# Designing a minibinder for an IS701-like transposase domain

This site asks a binder to cover greasy side chains spread across helices, strands and loops, while accommodating the acidic groups at their edge. The target is a transposase IS701-like DDE domain-containing protein from Eubacteriales, and the binder is a two-helix design of 64 residues. All structures and binding outcomes here are computed, not measured.

Target sequence: MYLQSVFDKLVDITEPICQAIDSNLASILLFDTSGVEAYVTENNPKYANRIIKQLKSYAKSMNFDSSYDPYKVAYASMPTSASSNHEVKQQYINRHFCYAYKFGIITNGLGIVRSIYFYDKDYLAYHPDIVVEKKAKSPDKDKSLADSKALLPTLKDFKTRHPGIKPYIFLGDAAFDTIEIYKSLF

Starting binder: QKEKFKFEFKFKRAEKNYAKLVDLFEKKKKKGNSSPSDKKNEKDLEKFAEELEEARKEIDEILQ

Predicted starting complex, target first:
């Protein structure tokens, strides 16, 4: 908690600088979720490759046709969390499957980060309205669904932590069906 | 260990924020868009760098 308040303080003291550089771009906020890969067994390439190799061998022995995709089957059959750390979730990042800490990030139109919060047990306990469930049926659709459920609670939390920052525009990434635009009464 | 990893990730982003703000601020000054607030903003950037260094030291002490 203390170290997070230092990051939040650094965000607040830089807001006048952002506004002085370009008040229009500084007043645009962009929300996204992403992940940073963790050091867990499931991220070892040998772990995933072994499962995929077994699935390919099984498909050959059962004469599956070319529509069988062992990577999708592996993704669906692998655990949703790392065994050693249940906060580390299966994700599809940069065109590959990995196990990563999931976080929400807000950047302004200048590309300056205004908020980063990991969706860990402690954060979600303080924000019960944030629902970050992920079951990998389709990696693209799972991310889009999870992000849309986190957008409004994340904006509410940001407004509480940074009452002096009043963006005119708050946007989700293109995977959201909704784009929220707020005026200075934020 | 996971708390140290998360804190390092966040403060790497704060360091990146600082570098980008310095670059953007210098570009604004070179375009001749000087303003009375430039001197204050330079002091605020120096304060940001000091706060970032202090936070780094505190993180290292707490997580050791």
């Amino acid at each position: 908690m203390y170290l997070q308040s230092v990051f939040d303080k650094l965000v607040d003291i830089t807001e006048p600088i952002c506004q002085a550089i370009d008040s229009n771009l500084a007043s645009i906020l962009l929300f996204d979720t992403s992940g940073v890969e963790a050091y867990v067994t499931e991220n070892n390439p040998k772990y995933a490759n072994r499962i995929i190799k077994q699935l390919k061998s099984y498909a050959k022995s059962m004469n599956f046709d070319s529509s069988y995709d062992p990577y999708k089957v592996a993704y669906a059959s692998m655990p949703t969390s790392a065994s050693s750390n249940h906060e580390v979730k299966q994700q599809y990042i940069n065109r590959h499957f990995c196990y990563a800490y999931k976080f929400g990030i807000i950047t302004n139109g200048l590309g300056i980060v205004r908020s980063i919060y990991f969706y860990d047990k402690d954060y979600l306990a303080y924000h019960p309205d944030i629902v970050v469930e992920k079951k990998a049926k389709s990696p693209d659709k799972d991310k889009s669904l999870a992000d849309s459920k986190a957008l409004l609670p994340t904006l509410k939390d940001f407004k509480t932590r940074h009452p002096g920052i009043k963006p005119y525009i708050f946007l989700g990434d293109a995977a959201f069906d909704t784009i929220e635009i707020y005026k200075s009464l934020f | 260990q996971k708390e140290k990893f998360k804190f390092e990730f966040k403060f790497k982003r704060a360091e990146k924020n600082y570098a980008k703000l310095v670059d953007l601020f210098e570009k604004k000054k070179k375009k001749g868009n000087s303003s009375p607030s430039d001197k204050k903003n330079e002091k605020d950037l120096e304060k940001f760098a000091e706060e970032l260094e202090e936070a780094r030291k505190e993180i290292d002490e707490i997580l050791q």

Each trial is compared with the reference, meaning the best design up to that point.

## 1. Binder position 21

The binder with alanine in place of Leu21 is predicted to bind less avidly than the reference. From the first helix, leucine rests against the target's Thr14 and Ile112. With alanine, no reliable bound arrangement emerges, which suggests that a methyl group cannot fill this space. Leucine stays.

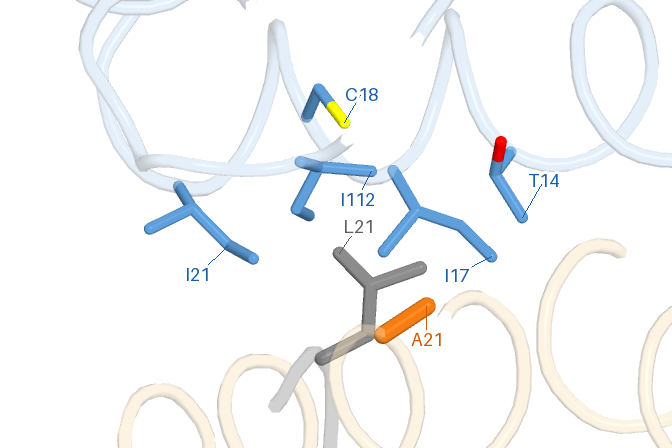
Alanine in place of binder Leu21, with the old side chain gray, the new one orange, and target residues including Thr14 and Ile112 blue. Each close-up shows one of several predicted models, with close polar atoms joined by dashes; the text counts only contacts that most of the models share.

## 2. Binder positions 6, 17 and 28

Together, tyrosine in place of Lys6, aspartate in place of Asn17 and alanine in place of Lys28 push predicted binding upward. Lys6 forms salt bridges with the target's Glu87 and Asp120. Tyrosine trades these for a hydrogen bond to Asp120 and lays its ring against the target's Tyr101 and Phe118, plausibly a good match for an aromatic patch with an acidic rim.

Asp17 retains the hydrogen bond to the target's Val113 backbone, and Ala28 still touches target Ile21. The credit cannot be divided, and all three swaps enter the reference.

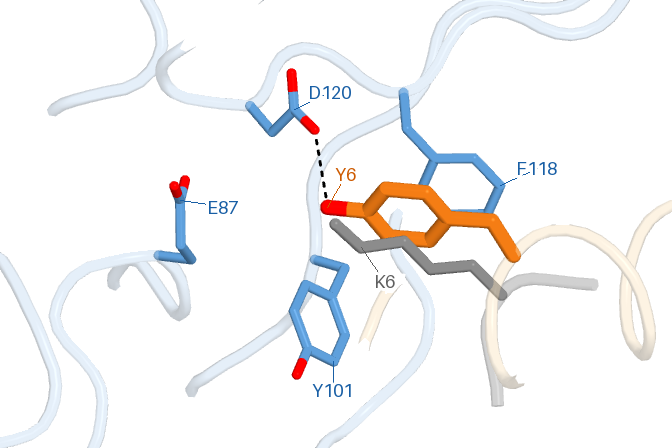
Tyrosine in place of binder Lys6, near target Glu87, Tyr101, Phe118 and Asp120.

## 3. Binder positions 10 and 17

Phenylalanine in place of Lys10 and isoleucine in place of Asp17 produce far looser predicted binding than the reference. Both add nonpolar contact, but position 10 loses its hydrogen bond to the target's Gln4, and position 17 its bond to the Val113 backbone. Covering those polar groups without a partner may be costly. Neither swap is kept.

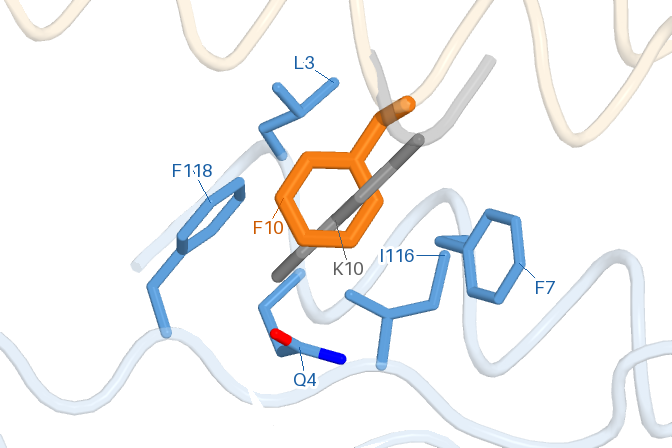
Phenylalanine in place of binder Lys10, near target Leu3, Gln4, Phe7, Ile116 and Phe118.

## 4. Binder positions 7 and 28

With methionine in place of Phe7 and arginine in place of Ala28, the binder shows a predicted gain in affinity. Methionine meets the same target residues as the ring does: Met1, Leu3 and Gln4. Arginine keeps contact with target Ile21 and reaches far enough to hydrogen-bond to the backbone of target Ala20. Either swap could be responsible, and both join the reference.

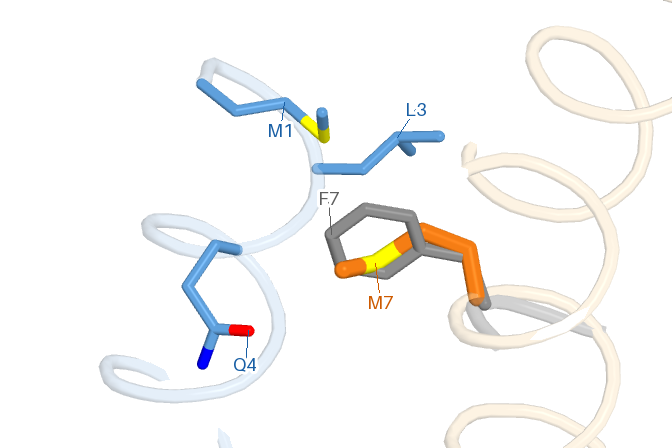
Methionine in place of binder Phe7, near target Met1, Leu3 and Gln4.

## 5. Binder position 24

Think of isoleucine in place of Leu24 as a predicted downgrade. Both isomers touch the target's Ile21, so that contact does not explain the result. Nearby, binder Arg28 shifts its contacts, hinting that side-chain shape matters at this end of the first helix. Leucine remains.

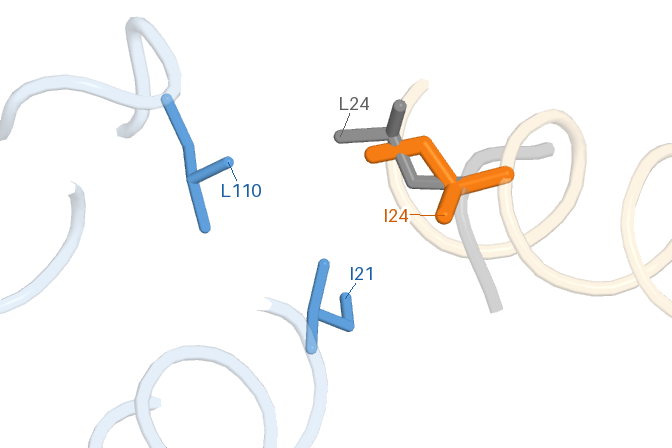
Isoleucine in place of binder Leu24, near target Ile21 and Leu110.

## 6. Binder positions 17 and 24

The binder with alanine in place of Asp17 and phenylalanine in place of Leu24 is expected to bind less avidly. Alanine still touches the target's Ile112 but loses the Val113 backbone bond, as isoleucine does in trial 3. Phenylalanine extends from target Ile21 to Leu110. The missing bond is a plausible cause, though the ring may also fit poorly. The reference stands.

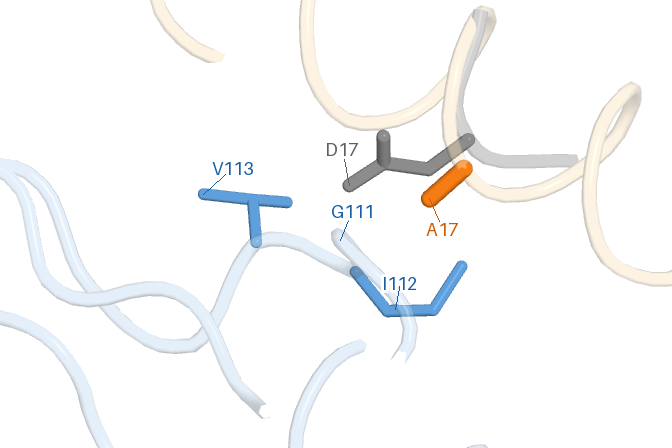
Alanine in place of binder Asp17, near target Gly111, Ile112 and Val113.

## 7. Binder positions 6 and 44

Lysine in place of Tyr6, paired with phenylalanine in place of Asp44, pushes predicted binding downward. Lysine recovers its salt bridges to the target's Glu87 and Asp120, while binder Lys2 loses its own to Asp120. On the second helix, Phe44 settles against target Pro16 and Ile17, where aspartate only grazes the surface. The result fits a preference for tyrosine at position 6 without isolating it. Both swaps are dropped.

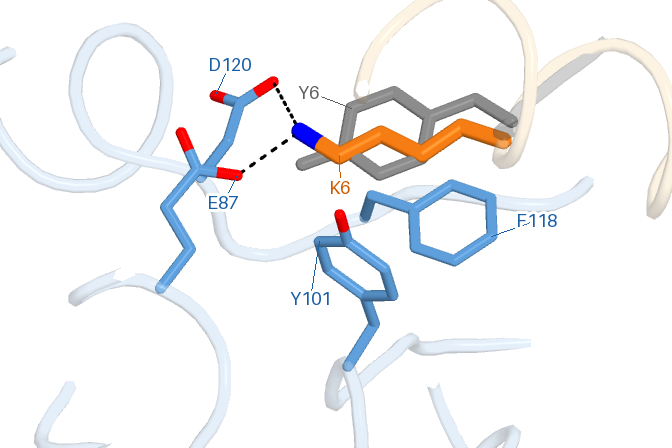
Lysine in place of binder Tyr6, near target Glu87, Tyr101, Phe118 and Asp120.

## 8. Binder positions 5, 24 and 58

Tyrosine in place of Phe5, phenylalanine in place of Leu24 and lysine in place of Glu58 produce looser predicted binding. Phe5 lies against the target's Val36 and Tyr101, whereas tyrosine finds no lasting contact, perhaps because its hydroxyl is hard to accommodate. Phe24 again reaches target Leu110, and Lys58 adds a hydrogen bond to target Tyr2. Those additions do not rescue the set, which is discarded.

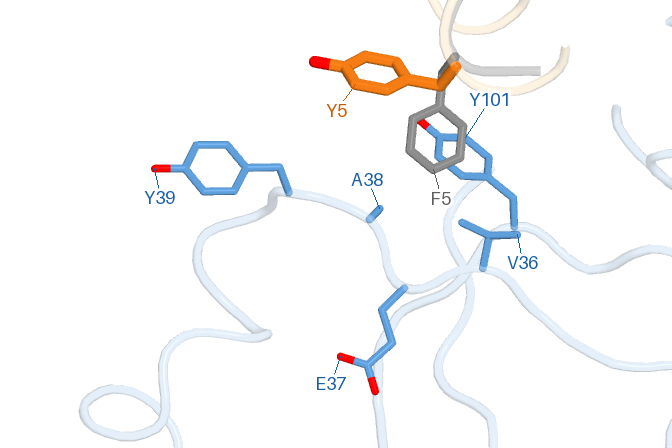
Tyrosine in place of binder Phe5, near target Val36, Tyr39 and Tyr101.

## 9. Binder positions 7 and 44

With phenylalanine in place of both Met7 and Asp44, the binder shows a predicted loss in affinity. At position 7, the ring keeps the target's Leu3 but loses Met1 and Gln4. Phe44 again covers target Pro16 and Ile17. It appears in two losing designs, each with another swap, so its own effect remains uncertain. Met7 and Asp44 stay.

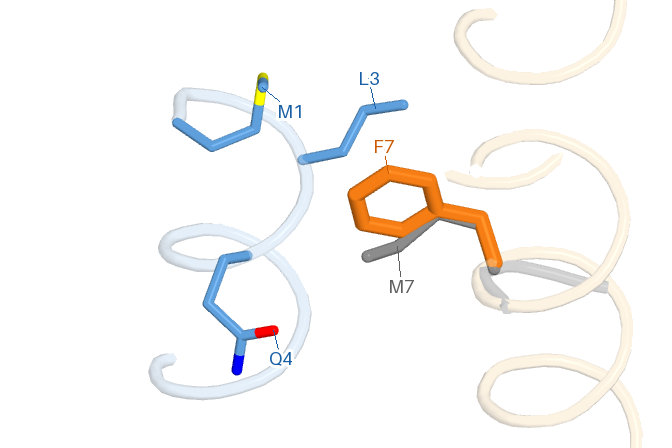
Phenylalanine in place of binder Met7, near target Met1, Leu3 and Gln4.

## 10. Binder position 11

Think of arginine in place of Phe11 as a downgrade to predicted binding. The ring nestles among Leu3, Val6, Phe7 and Leu10 on a target helix, and arginine holds on to only Phe7. A flexible, charged side chain is probably a poor cover for so greasy a patch. Phenylalanine is retained.

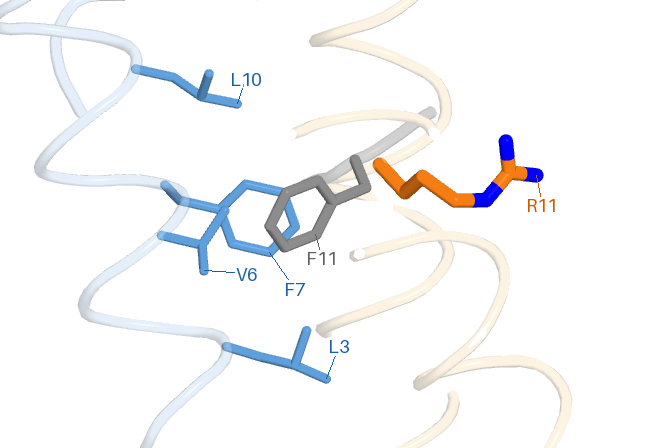
Arginine in place of binder Phe11, near target Leu3, Val6, Phe7 and Leu10.

## 11. Binder positions 3, 9 and 48

The binder with asparagine in place of Glu3, glutamate in place of Phe9 and arginine in place of Phe48 is predicted to bind far less avidly. Asn3 only brushes the target's Met1. Glu9 keeps Val36 and Phe118 on the target's strands but loses Phe103 and Ile116. Arg48 keeps target Leu10 and Thr14 and gains a backbone hydrogen bond, but sits near the like charge of target Arg114. Putting charges on nonpolar surfaces probably explains much of the drop. The reference is unchanged.

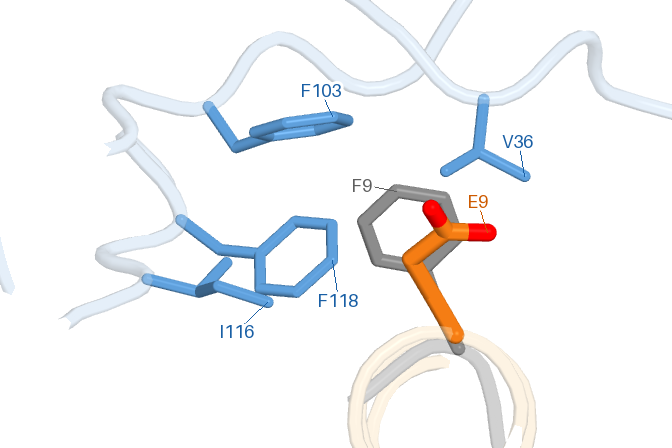
Glutamate in place of binder Phe9, near target Val36, Phe103, Ile116 and Phe118.

## 12. Binder positions 6, 10 and 21

Glutamate in place of Tyr6, histidine in place of Lys10 and tyrosine in place of Leu21 push predicted binding sharply downward. The complex has no dependable arrangement, so explanations are tentative. Glutamate could repel the target's Asp120, histidine might not reach Gln4, and tyrosine might crowd Thr14 and Ile112. None is carried forward.

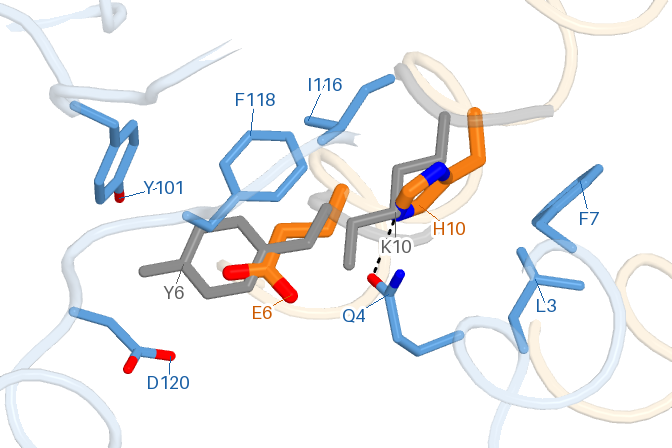
Histidine in place of binder Lys10 and glutamate in place of binder Tyr6, near target Gln4, Tyr101, Phe118 and Asp120.

## 13. Binder position 51

Alanine in place of Glu51 produces predicted binding roughly equivalent to the reference. This second-helix position loses its salt bridge to the target's Lys9 but still touches Leu10. The ion pair apparently adds little, as often happens when water competes for the charges. Glutamate stays.

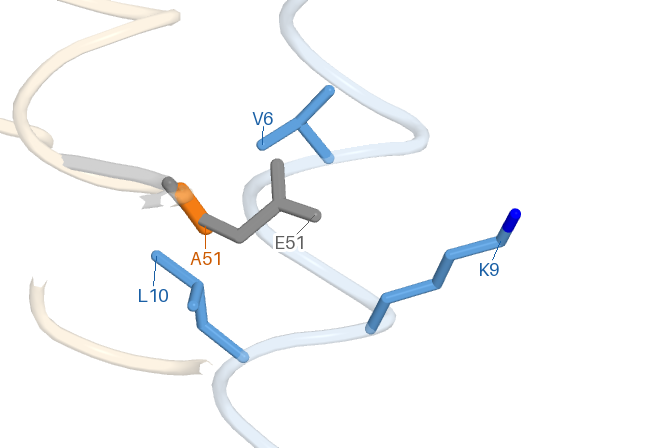
Alanine in place of binder Glu51, near target Val6, Lys9 and Leu10.

## 14. Binder position 4

With isoleucine in place of Lys4, the binder shows a predicted gain in affinity. Near the start of the first helix, lysine has no persistent target partner, and isoleucine only skims the target's Leu3. A nonpolar neighbor may suit that leucine, but so light a contact does not fully explain the gain. The swap enters the reference.

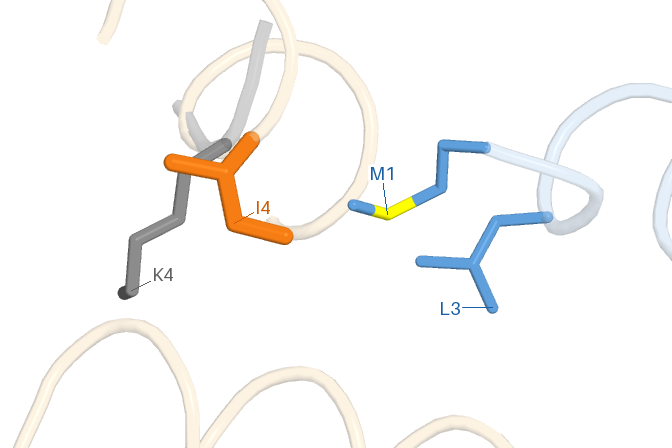
Isoleucine in place of binder Lys4, near target Met1 and Leu3.

## 15. Binder position 45

Think of valine in place of Leu45 as a predicted downgrade. Leucine reaches from the second helix to rest on the target's Ile17, which the shorter valine hardly touches. Lost reach is a likely cause, although valine is also a poorer helix former. Leucine is kept.

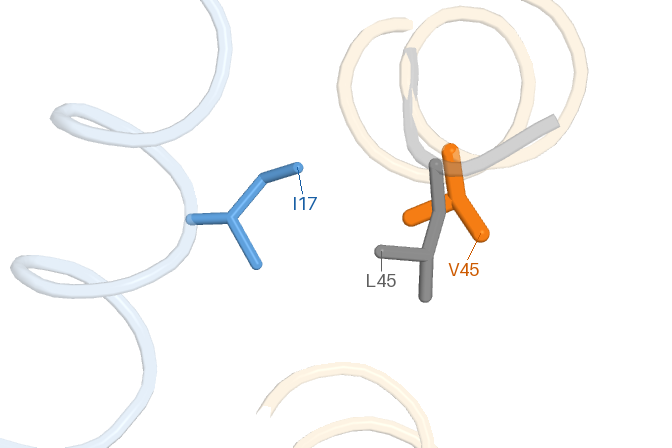
Valine in place of binder Leu45, near target Ile17.

## 16. Binder positions 21 and 28

The binder with methionine in place of Leu21 and phenylalanine in place of Arg28 is expected to bind less avidly. Methionine keeps the target's Thr14 and Ile112 and adds Ile17 and Cys18. Phenylalanine covers target Ala20 and Ile21 but cannot form arginine's backbone hydrogen bond, and binder Leu24 and Phe25 lose touch with that isoleucine. The new contacts may simply displace better ones. Neither swap is adopted.

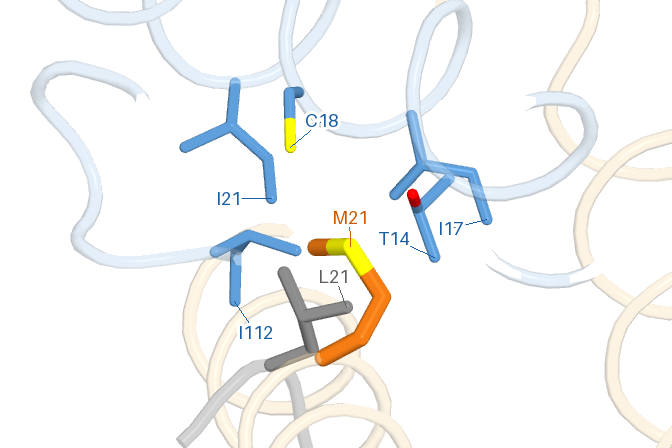
Methionine in place of binder Leu21, near target Thr14, Ile17, Cys18 and Ile112.

## The final design and what this target wants

The best design comes from trial 14, with a confidently modeled interface and much stronger predicted binding than the start. It differs from the start at Ile4, Tyr6, Met7, Asp17 and Arg28.

Final binder: QKEIFYMEFKFKRAEKDYAKLVDLFEKRKKKGNSSPSDKKNEKDLEKFAEELEEARKEIDEILQ

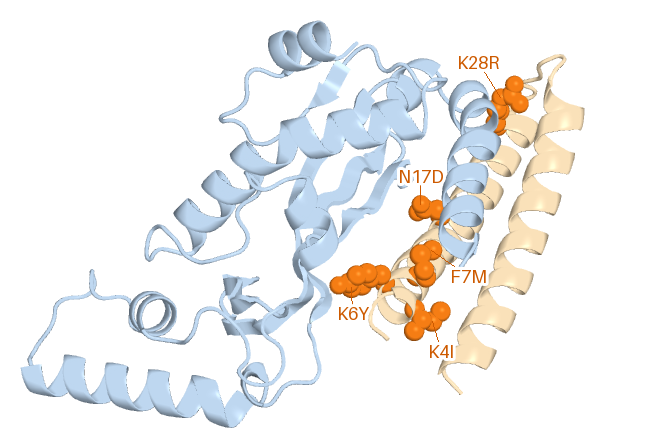
The final complex, with the target pale blue, the binder pale orange, and side chains that differ from the start as orange spheres.

The predictions favor a nonpolar face carried mainly by the binder's first helix. Phe5 and Phe9 cover the target's strands, while Phe11 covers the helix around target Val6. Leucine is preferred at binder positions 21, 24 and 45, and Phe48 adds support from the second helix. Isoleucine is favored over lysine at position 4, and methionine tentatively over phenylalanine at 7.

The favored designs also place hydrogen-bonding side chains along that face: Lys10 for the target's Gln4, Asp17 for its Val113 backbone, Arg28 for its Ala20 backbone, and a polar aromatic, Tyr6, beside its Asp120. Evidence for these comes from combined swaps and is less certain.

The predictions discourage charges at binder positions 9, 11 and 48, shorter side chains at 21 and 45, and trading hydrogen bonds for extra nonpolar contact. The salt bridge from binder position 51 appears dispensable.